# Reading a nanobody interface on a UPF0125 protein

The surface this nanobody covered was a stretch of beta strands and their adjoining loops, where exposed hydrophobic side chains lay beside polar residues and a cluster of arginines. It belonged to the UPF0125 protein AYR66_24415, from Oxalobacteraceae. All structures and changes in binding described here were predicted, not measured.

Target sequence: MADIRVQVCYARPGLQFLREMKVEEGATIRAAVESSGVLQEAPEIDIGQCRVGIFGKLKELDTLLHERDRIEIYRPLVADPKESRRKRAEKKGELKNR

Starting nanobody (VHH): QLQLVESGGGLVQAGGSLRLSCTASGSSDWMGWFRQGPGKEREFVAYIFWDDGNDYYADSVKGRFTISRDNAKNTLYLQMNSLKSEDTAVYYCAAMNLGDGIEYVWGKGTRVTVSS

Folding the sequences together gives this model.
Amino acid sequence: MADIRVQVCYARPGLQFLREMKVEEGATIRAAVESSGVLQEAPEIDIGQCRVGIFGKLKELDTLLHERDRIEIYRPLVADPKESRRKRAEKKGELKNR
Amino acid sequence: QLQLVESGGGLVQAGGSLRLSCTASGSSDWMGWFRQGPGKEREFVAYIFWDDGNDYYADSVKGRFTISRDNAKNTLYLQMNSLKSEDTAVYYCAAMNLGDGIEYVWGKGTRVTVSS
Repeated sequence: MADIRVQVCYARPGLQFLREMKVEEGATIRAAVESSGVLQEAPEIDIGQCRVGIFGKLKELDTLLHERDRIEIYRPLVADPKESRRKRAEKKGELKNR
Repeated sequence: QLQLVESGGGLVQAGGSLRLSCTASGSSDWMGWFRQGPGKEREFVAYIFWDDGNDYYADSVKGRFTISRDNAKNTLYLQMNSLKSEDTAVYYCAAMNLGDGIEYVWGKGTRVTVSS
């Protein structure tokens, strides 16, 4: 089973995160992000809502990775956190049995 | 604002070589090359980190293309050897910085045509 080399990066005022790591071939963006340590360093990232990409192109979290992909996590530009939480609460209520 | 200017594109026969240049008006954390072939999406070709000089290549060009830089000239190069018709594309220089967010800057592109 071959490992591939990928990078995870994120930036906002006060934090510039970049980490190279090895993951199994066929790993997803979600798996790499969760194992990268970025969510611990930047607790403001909500993996369920964040926008991610590879080399500037938006991707879904279940996108499969290839050798030397660089995963980019884009900071949220939420202007109204209460409105965002209200929409999530409505969606969570619809999906309460997940 | 960082500006990127590509040059060196042209017409070349398959099996030939070409060197692309990208002159930057300043430095960035990361610089790289992308390309867009006829009717295709833009795809990654190669990149280099400015700090440590590590280079990375798409599988389709590995062993044939070499990225390099000249810090004195603020210039990024892409040496393209053993060119194939599928390498025909507009080649774009890009820079990325980890500032207040992930920030991309793109050049206008330089056309490479590989004749069979």

Numbering is sequential along each chain and follows no antibody scheme. In the starting model, the binder's third antigen-binding loop, CDR3, laid L98 and I102 against target C9 and its neighbors. Binder W30, F34, F44, Y47 and Y104 gathered around target F55, while the CDR2 region faced target Q7 and R68. All substitutions were in the binder, and each design was made from the running best.

## 1. W30T + F49W + L98F

In complex with the target, W30T + F49W + L98F was predicted to reduce affinity, so the start remained the running best. Binder W30, in CDR1, had rested on target F55 and R70, F49 on target Q7 and L18, and L98 on target C9, A11 and Q16. The variant could not be placed reliably, leaving open whether the lost ring or the added bulk mattered more.

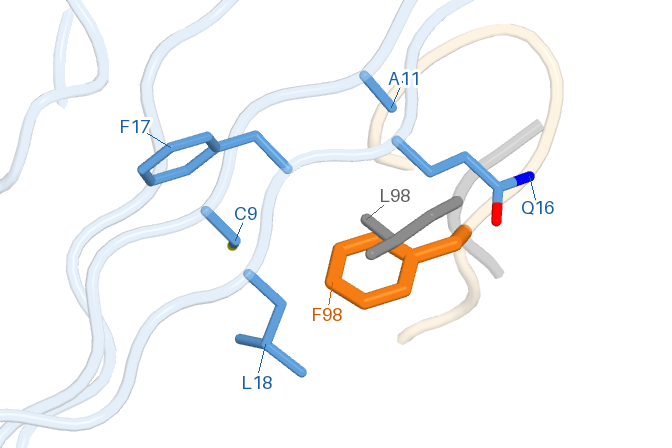
L98F, with the old side chain in gray, the new one in orange, and target C9, A11, Q16, F17 and L18 in blue. Throughout, dashed lines are the polar contacts of just the one model drawn; the text counts only contacts that most of the models share.

## 2. D100V + I102Y

With D100V + I102Y, the computed strength of binding shrank sharply, and the pair was dropped. In CDR3, D100 had touched target P13 and formed a backbone hydrogen bond to target R75, while I102 lay against target C9, E72 and Y74. No dependable pose emerged. Branched valine may have strained the loop, or tyrosine may have been too large for the isoleucine's place.

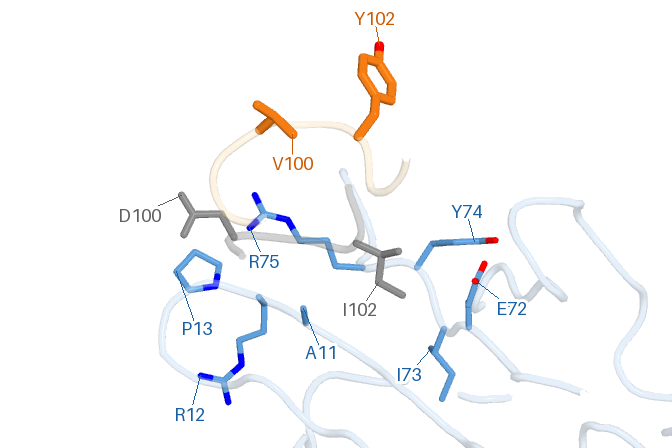
D100V + I102Y overlaid on the earlier pose, near target P13, E72, Y74 and R75.

## 3. Y56W + D100M

According to the prediction, Y56W + D100M bound worse than the running best and was set aside. Binder Y56, just past CDR2, had hydrogen-bonded to target Q7 and E20. Tryptophan lacks tyrosine's hydroxyl, and methionine removed a CDR3 charge beside target P13, but the new pose was too uncertain to implicate either.

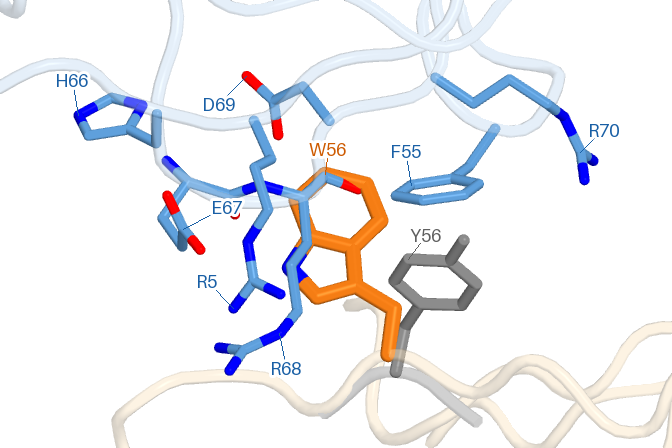
Y56W overlaid on the earlier pose, near target R5, E67, R68 and R70.

## 4. F49N + N54D

F49N + N54D was modelled as an affinity-enhancing change and became the running best. In CDR2, N54 had lacked a steady partner, whereas D54 formed a salt bridge with target R68. N49 only grazed target Q7, giving up the phenylalanine's packing on Q7 and L18, and binder Y47 lost its hydrogen bond to Q7. Placing an acid beside the target's arginines plausibly outweighed those losses, although the substitutions were not tested separately.

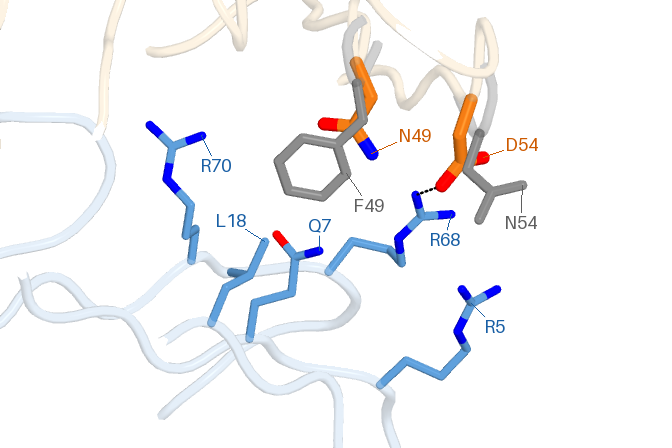
F49N + N54D with target R5, Q7, L18, R68 and R70.

## 5. Y56D + G99H

For Y56D + G99H, predicted binding weakened greatly, and design 4 stayed in place. Binder Y56 had by now settled against target E67 and R68, hydrogen-bonding to the E67 backbone. D56 gained a salt bridge with R68 but lost E67. In CDR3, H99 merely brushed target R12, P13 and Q16, without the glycine's backbone hydrogen bond to Q16. The new charge pair apparently could not make up for the lost contacts.

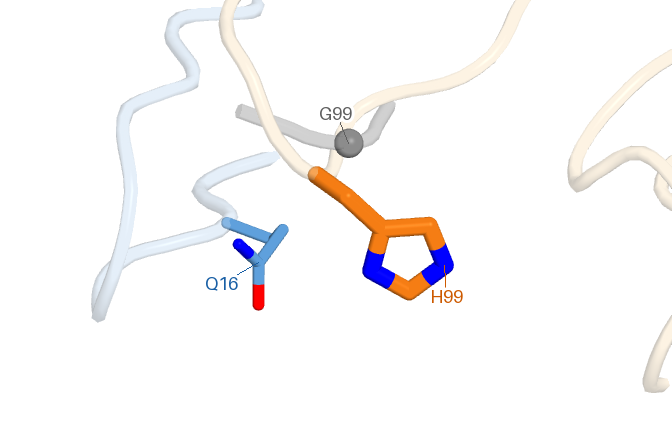
G99H beside target Q16.

## 6. Y56N + I102K

Y56N + I102K was expected to bind far worse than the running best and was not kept. It removed the ring lying on target E67 and R68 and put a charge where binder I102 had met target C9, E72 and Y74. Lysine might seem a natural partner for E72, but burying a charge is costly. Without a trustworthy pose, that explanation remained a guess.

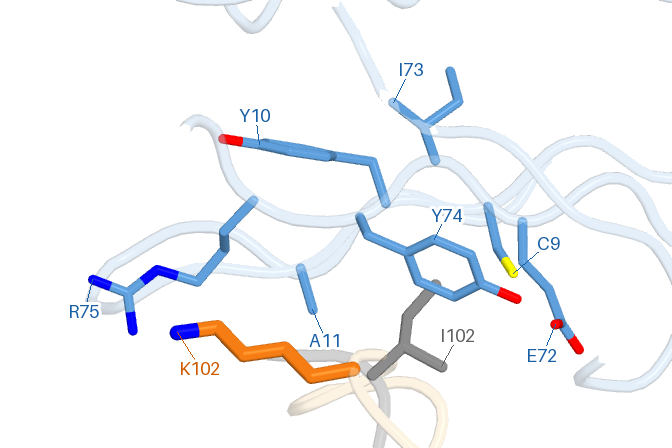
I102K overlaid on the earlier pose, near target C9, E72 and Y74.

## 7. D51S + N97W

In the modelled complex, D51S + N97W enhanced affinity, and both substitutions were carried forward. Neither position 51 in CDR2 nor position 97 in CDR3 touched the target steadily, before or after, so the contacts did not explain the gain. An indirect effect on loop shape was one possibility.

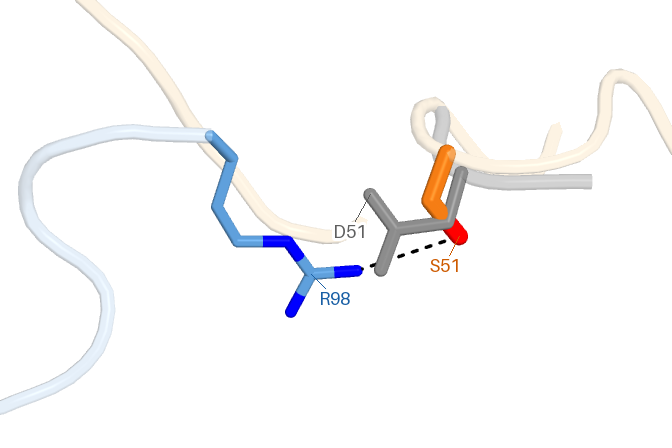
D51S, with the old binder overlaid on the new pose, and target R98.

## 8. S27Q + N49E + Y56H

With S27Q + N49E + Y56H, the predicted strength of binding grew, giving a new running best. Binder N49 had no lasting contact, but the longer E49 reached target Q7 with a hydrogen bond. H56 kept the tyrosine's bond to the target E67 backbone and rested against E67 as well as R68. Position 27, in CDR1, stayed off the interface. The bond to Q7 was a likely contributor, though its share could not be isolated.

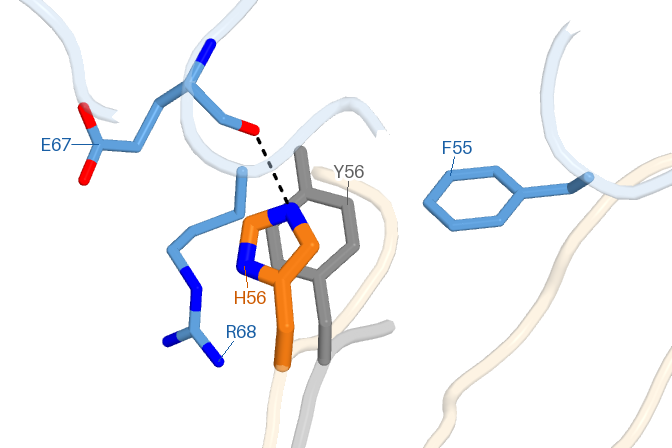
Y56H with target F55, E67 and R68.

## 9. G99Y + D100P

The prediction had G99Y + D100P binding far worse than the running best, which remained design 8. These CDR3 positions had made backbone hydrogen bonds to target Q16 and R75. Glycine allows backbone angles that tyrosine disfavors, and proline restricts the chain further, so the turn may have been distorted. The variant's placement was too doubtful to confirm this.

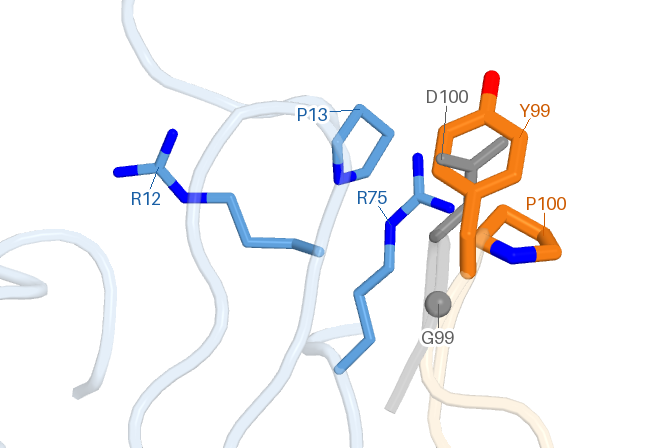
G99Y + D100P with target R12, P13 and R75.

## 10. L98I + D100Q + G101Y

L98I + D100Q + G101Y was computed to be strongly affinity-reducing and was discarded. Binder L98 had fitted against target C9, A11 and Q16, D100 had met target P13 and R75, and G101 had skimmed target A11, R12 and R75. No clear pose was found. Branching closer to the backbone at 98, or extra bulk at 100 and 101, could have disturbed this close-lying loop.

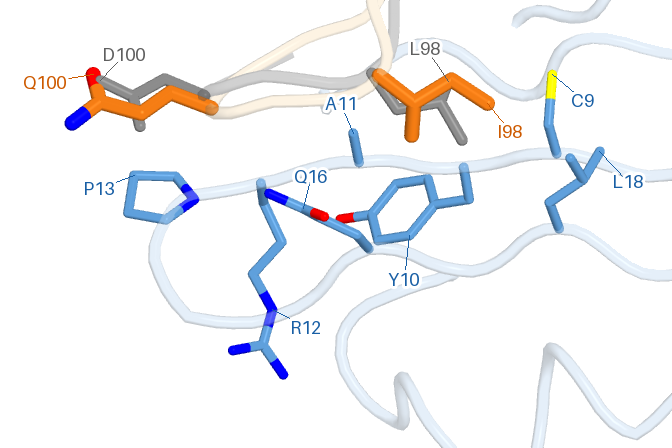
L98I + D100Q with target C9, A11, P13 and Q16.

## 11. G99K + D100W

For G99K + D100W, modelled binding strength fell steeply, and the running best was unchanged. Large side chains replaced the small CDR3 residues that had bonded to target Q16 and R75. The new contacts could not be established, but the result fitted the idea that this turn relied on its backbone shape and had little use for bulk.

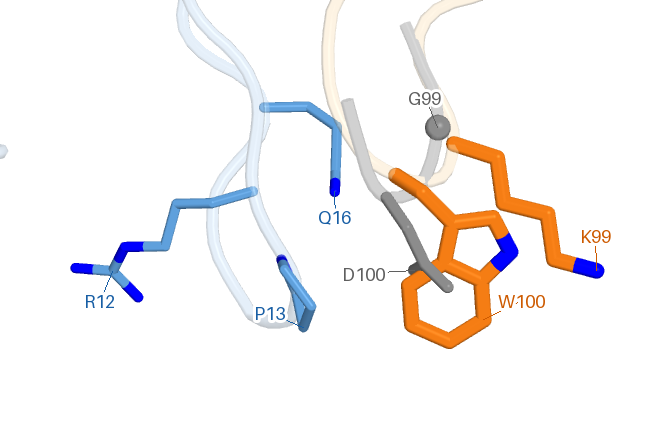
G99K + D100W overlaid on the earlier pose, near target R12, P13 and Q16.

## 12. W30T + H56Y

W30T + H56Y was predicted to bind far worse than the running best and was dropped. In CDR1, T30 exchanged the tryptophan's packing against target R70 for a hydrogen bond to it. Y56 made the same contacts with target E67 and R68 as histidine had, while binder E49 lost its bond to target Q7. Suspicion therefore leaned toward position 30, where a broad ring can cover an arginine as threonine cannot, though H56Y was not ruled out.

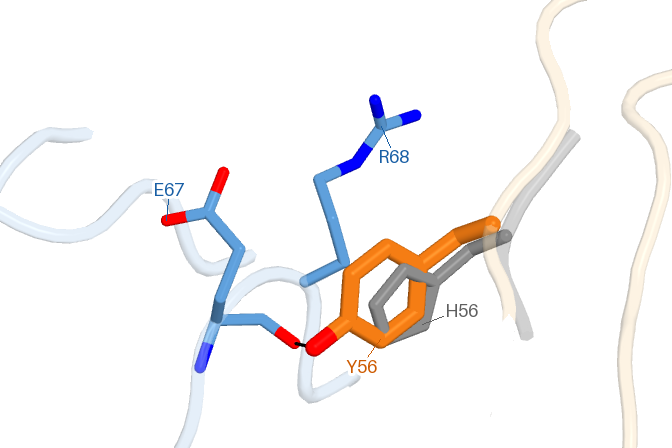
H56Y with target E67 and R68.

## 13. E49Y + Y104L

In the computed complex, E49Y + Y104L reduced affinity greatly, and neither substitution was kept. Binder E49 had hydrogen-bonded to target Q7. Y104, late in CDR3, had lain against target F55, G56 and E72, with hydrogen bonds to the G56 backbone and to E72. A leucine side chain offers neither a ring nor a hydroxyl, a plausible cost, although the variant gave no reliable pose to inspect.

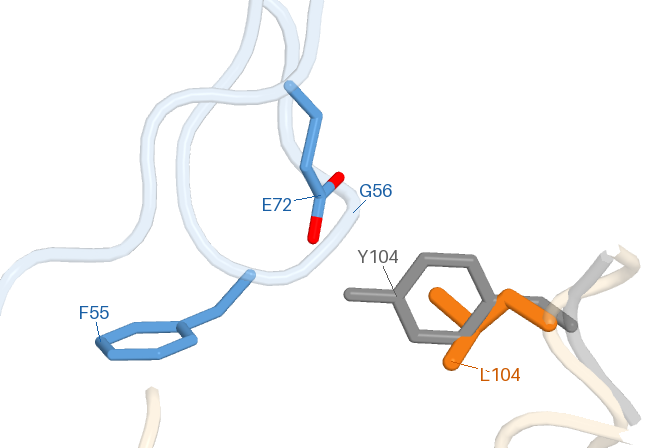
Y104L overlaid on the earlier pose, near target F55, G56 and E72.

## 14. D55E + L98A + Y104N

With D55E + L98A + Y104N, expected binding strength shrank markedly, leaving design 8 ahead. Binder D55, at the edge of CDR2, had made a backbone hydrogen bond to target R68, which glutamate could in principle preserve. The likelier costs were the nonpolar surface removed from 98, facing target C9 and A11, and the ring removed from 104, facing target F55. The pose itself was unresolved.

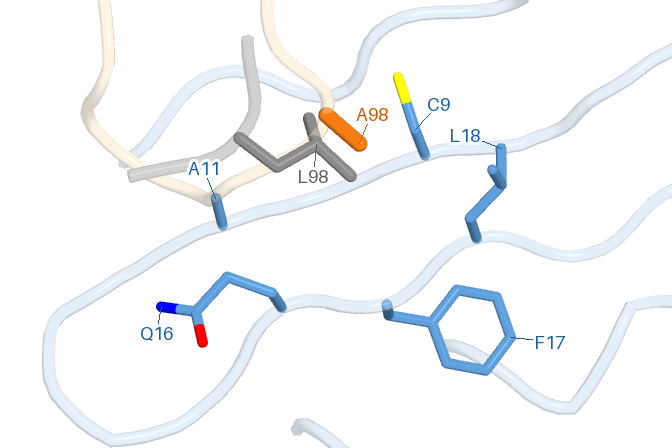
L98A overlaid on the earlier pose, near target C9, A11 and Q16.

## 15. L98V + I102L + Y104S

According to the prediction, L98V + I102L + Y104S bound far worse than the running best, and it went no further. The CDR3 residues flanking target C9 stayed hydrophobic but changed shape, while serine was probably too short to reach target G56 and E72 as tyrosine had. With no convincing pose, these effects could not be separated.

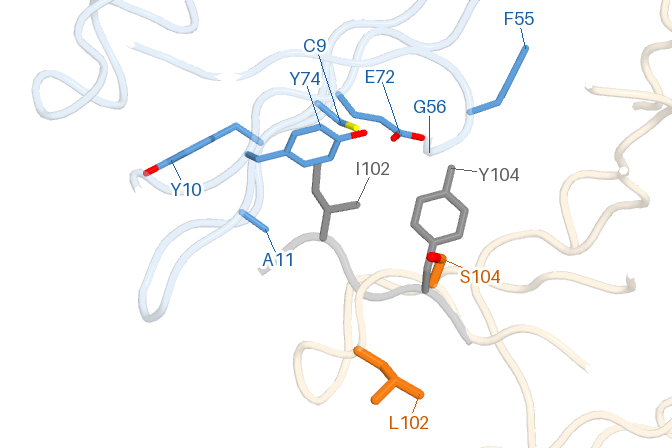
I102L + Y104S overlaid on the earlier pose, near target C9, F55, G56, E72 and Y74.

## 16. W30V + E49L

W30V + E49L was modelled as a strongly affinity-reducing change and was rejected. V30 still touched target R70, though with a much smaller side chain, and L49 made only glancing contact with target Q7 in place of a hydrogen bond. Binder D54 also lost a salt bridge that it made with target R5 in the running best. A new hydrogen bond from binder Y47 to the target R68 backbone apparently did not compensate.

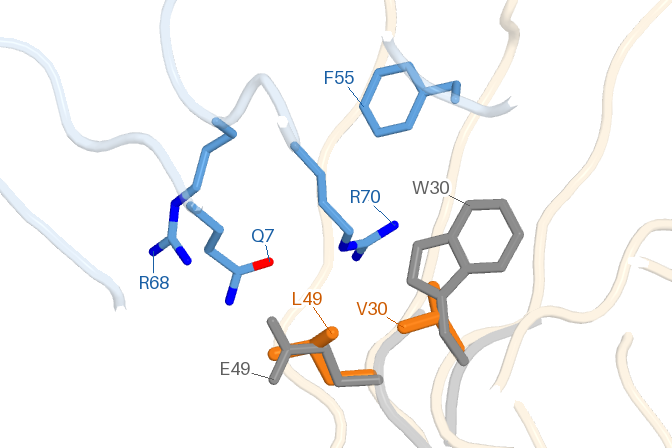
W30V + E49L with target Q7, F55, R68 and R70.

## 17. D54N + H56Q

For D54N + H56Q, the predicted strength of binding declined, and the running best held. Neutral N54 lost the aspartate's salt bridges with target R5 and R68. Q56 hydrogen-bonded to R68 and lay against it, but let go of target E67. Together with design 4, this suggested a role for negative charge at 54, although each comparison included another substitution.

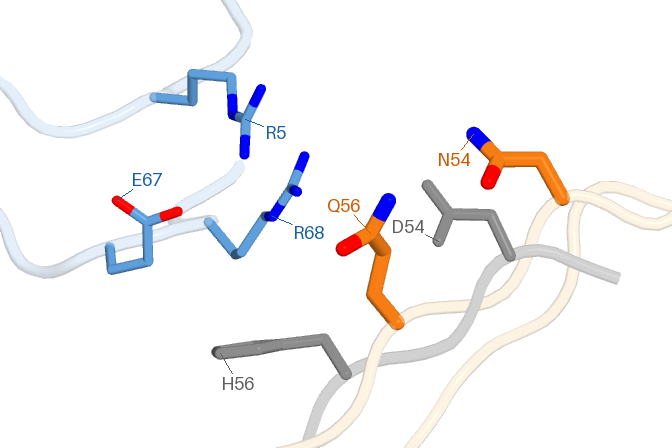
D54N + H56Q with target R5, E67 and R68.

## 18. Y47R + M96Y + Y104F

Y47R + M96Y + Y104F was computed to bind far worse than the running best and was not adopted. Binder Y47, just before CDR2, had touched target F55 and hydrogen-bonded to target R68, so arginine there risked charge repulsion. In CDR3, tyrosine added bulk where M96 had met target R70, and F104 lacked the hydroxyl suited to bonding with target G56 and E72. Any of these could have mattered, and the pose was uncertain.

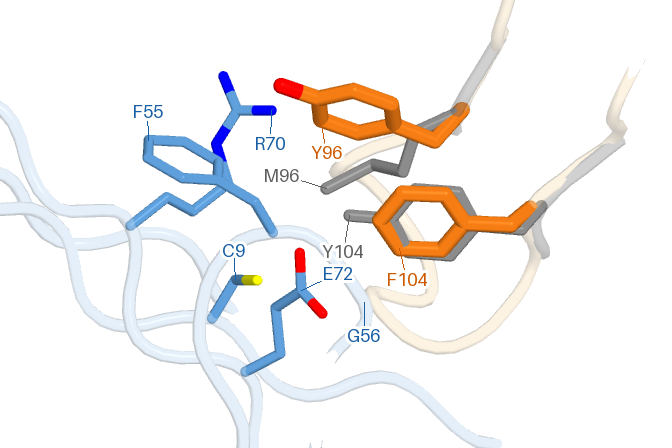
M96Y + Y104F overlaid on the earlier pose, near target F55, G56, R70 and E72.

## The overall best design

Design 8 ranked highest and was predicted to bind far better than the start, with a confidently modelled interface. Relative to the start, it carried S27Q + F49E + D51S + N54D + Y56H + N97W.

Final sequence: QLQLVESGGGLVQAGGSLRLSCTASGQSDWMGWFRQGPGKEREFVAYIEWSDGDDHYADSVKGRFTISRDNAKNTLYLQMNSLKSEDTAVYYCAAMWLGDGIEYVWGKGTRVTVSS

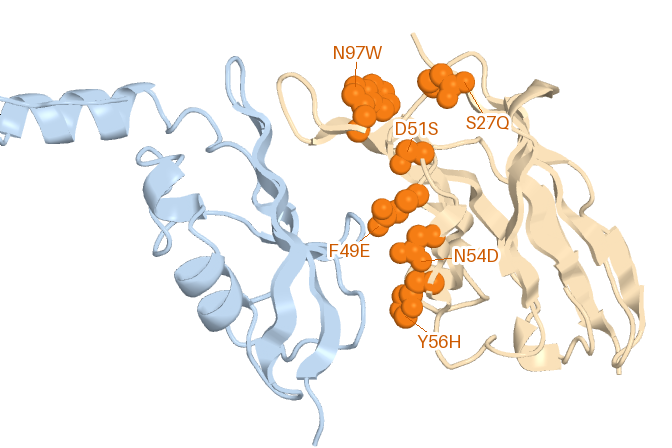
The whole final complex, with the target in pale blue, the binder in pale orange and the side chains that differ from the start as orange spheres.

## What this target wants from a binder

Around CDR2, the predictions favored polar partners: glutamate at 49 to reach target Q7, aspartate at 54 to pair with target R5 and R68, and histidine at 56 against target E67 and R68. They also favored tryptophan at 30, lying on target R70. Binder F34, F44, Y47 and Y104 surrounded target F55 with rings, and binder E41 paired with target K57, though 34, 41 and 44 were never varied.

In CDR3, they favored keeping the aliphatic L98 and I102 around target C9, the compact G99, D100 and G101 turn, and a tyrosine at 104 able both to pack and to hydrogen-bond with target G56 and E72.

The predictions disfavored designs that put bulk or proline in that turn, reshaped 98 or 102, replaced Y104, shrank W30 or removed the acids at 49 and 54. Because every design combined substitutions, these preferences were inferred from groups of changes, and they were best supported where several designs agreed.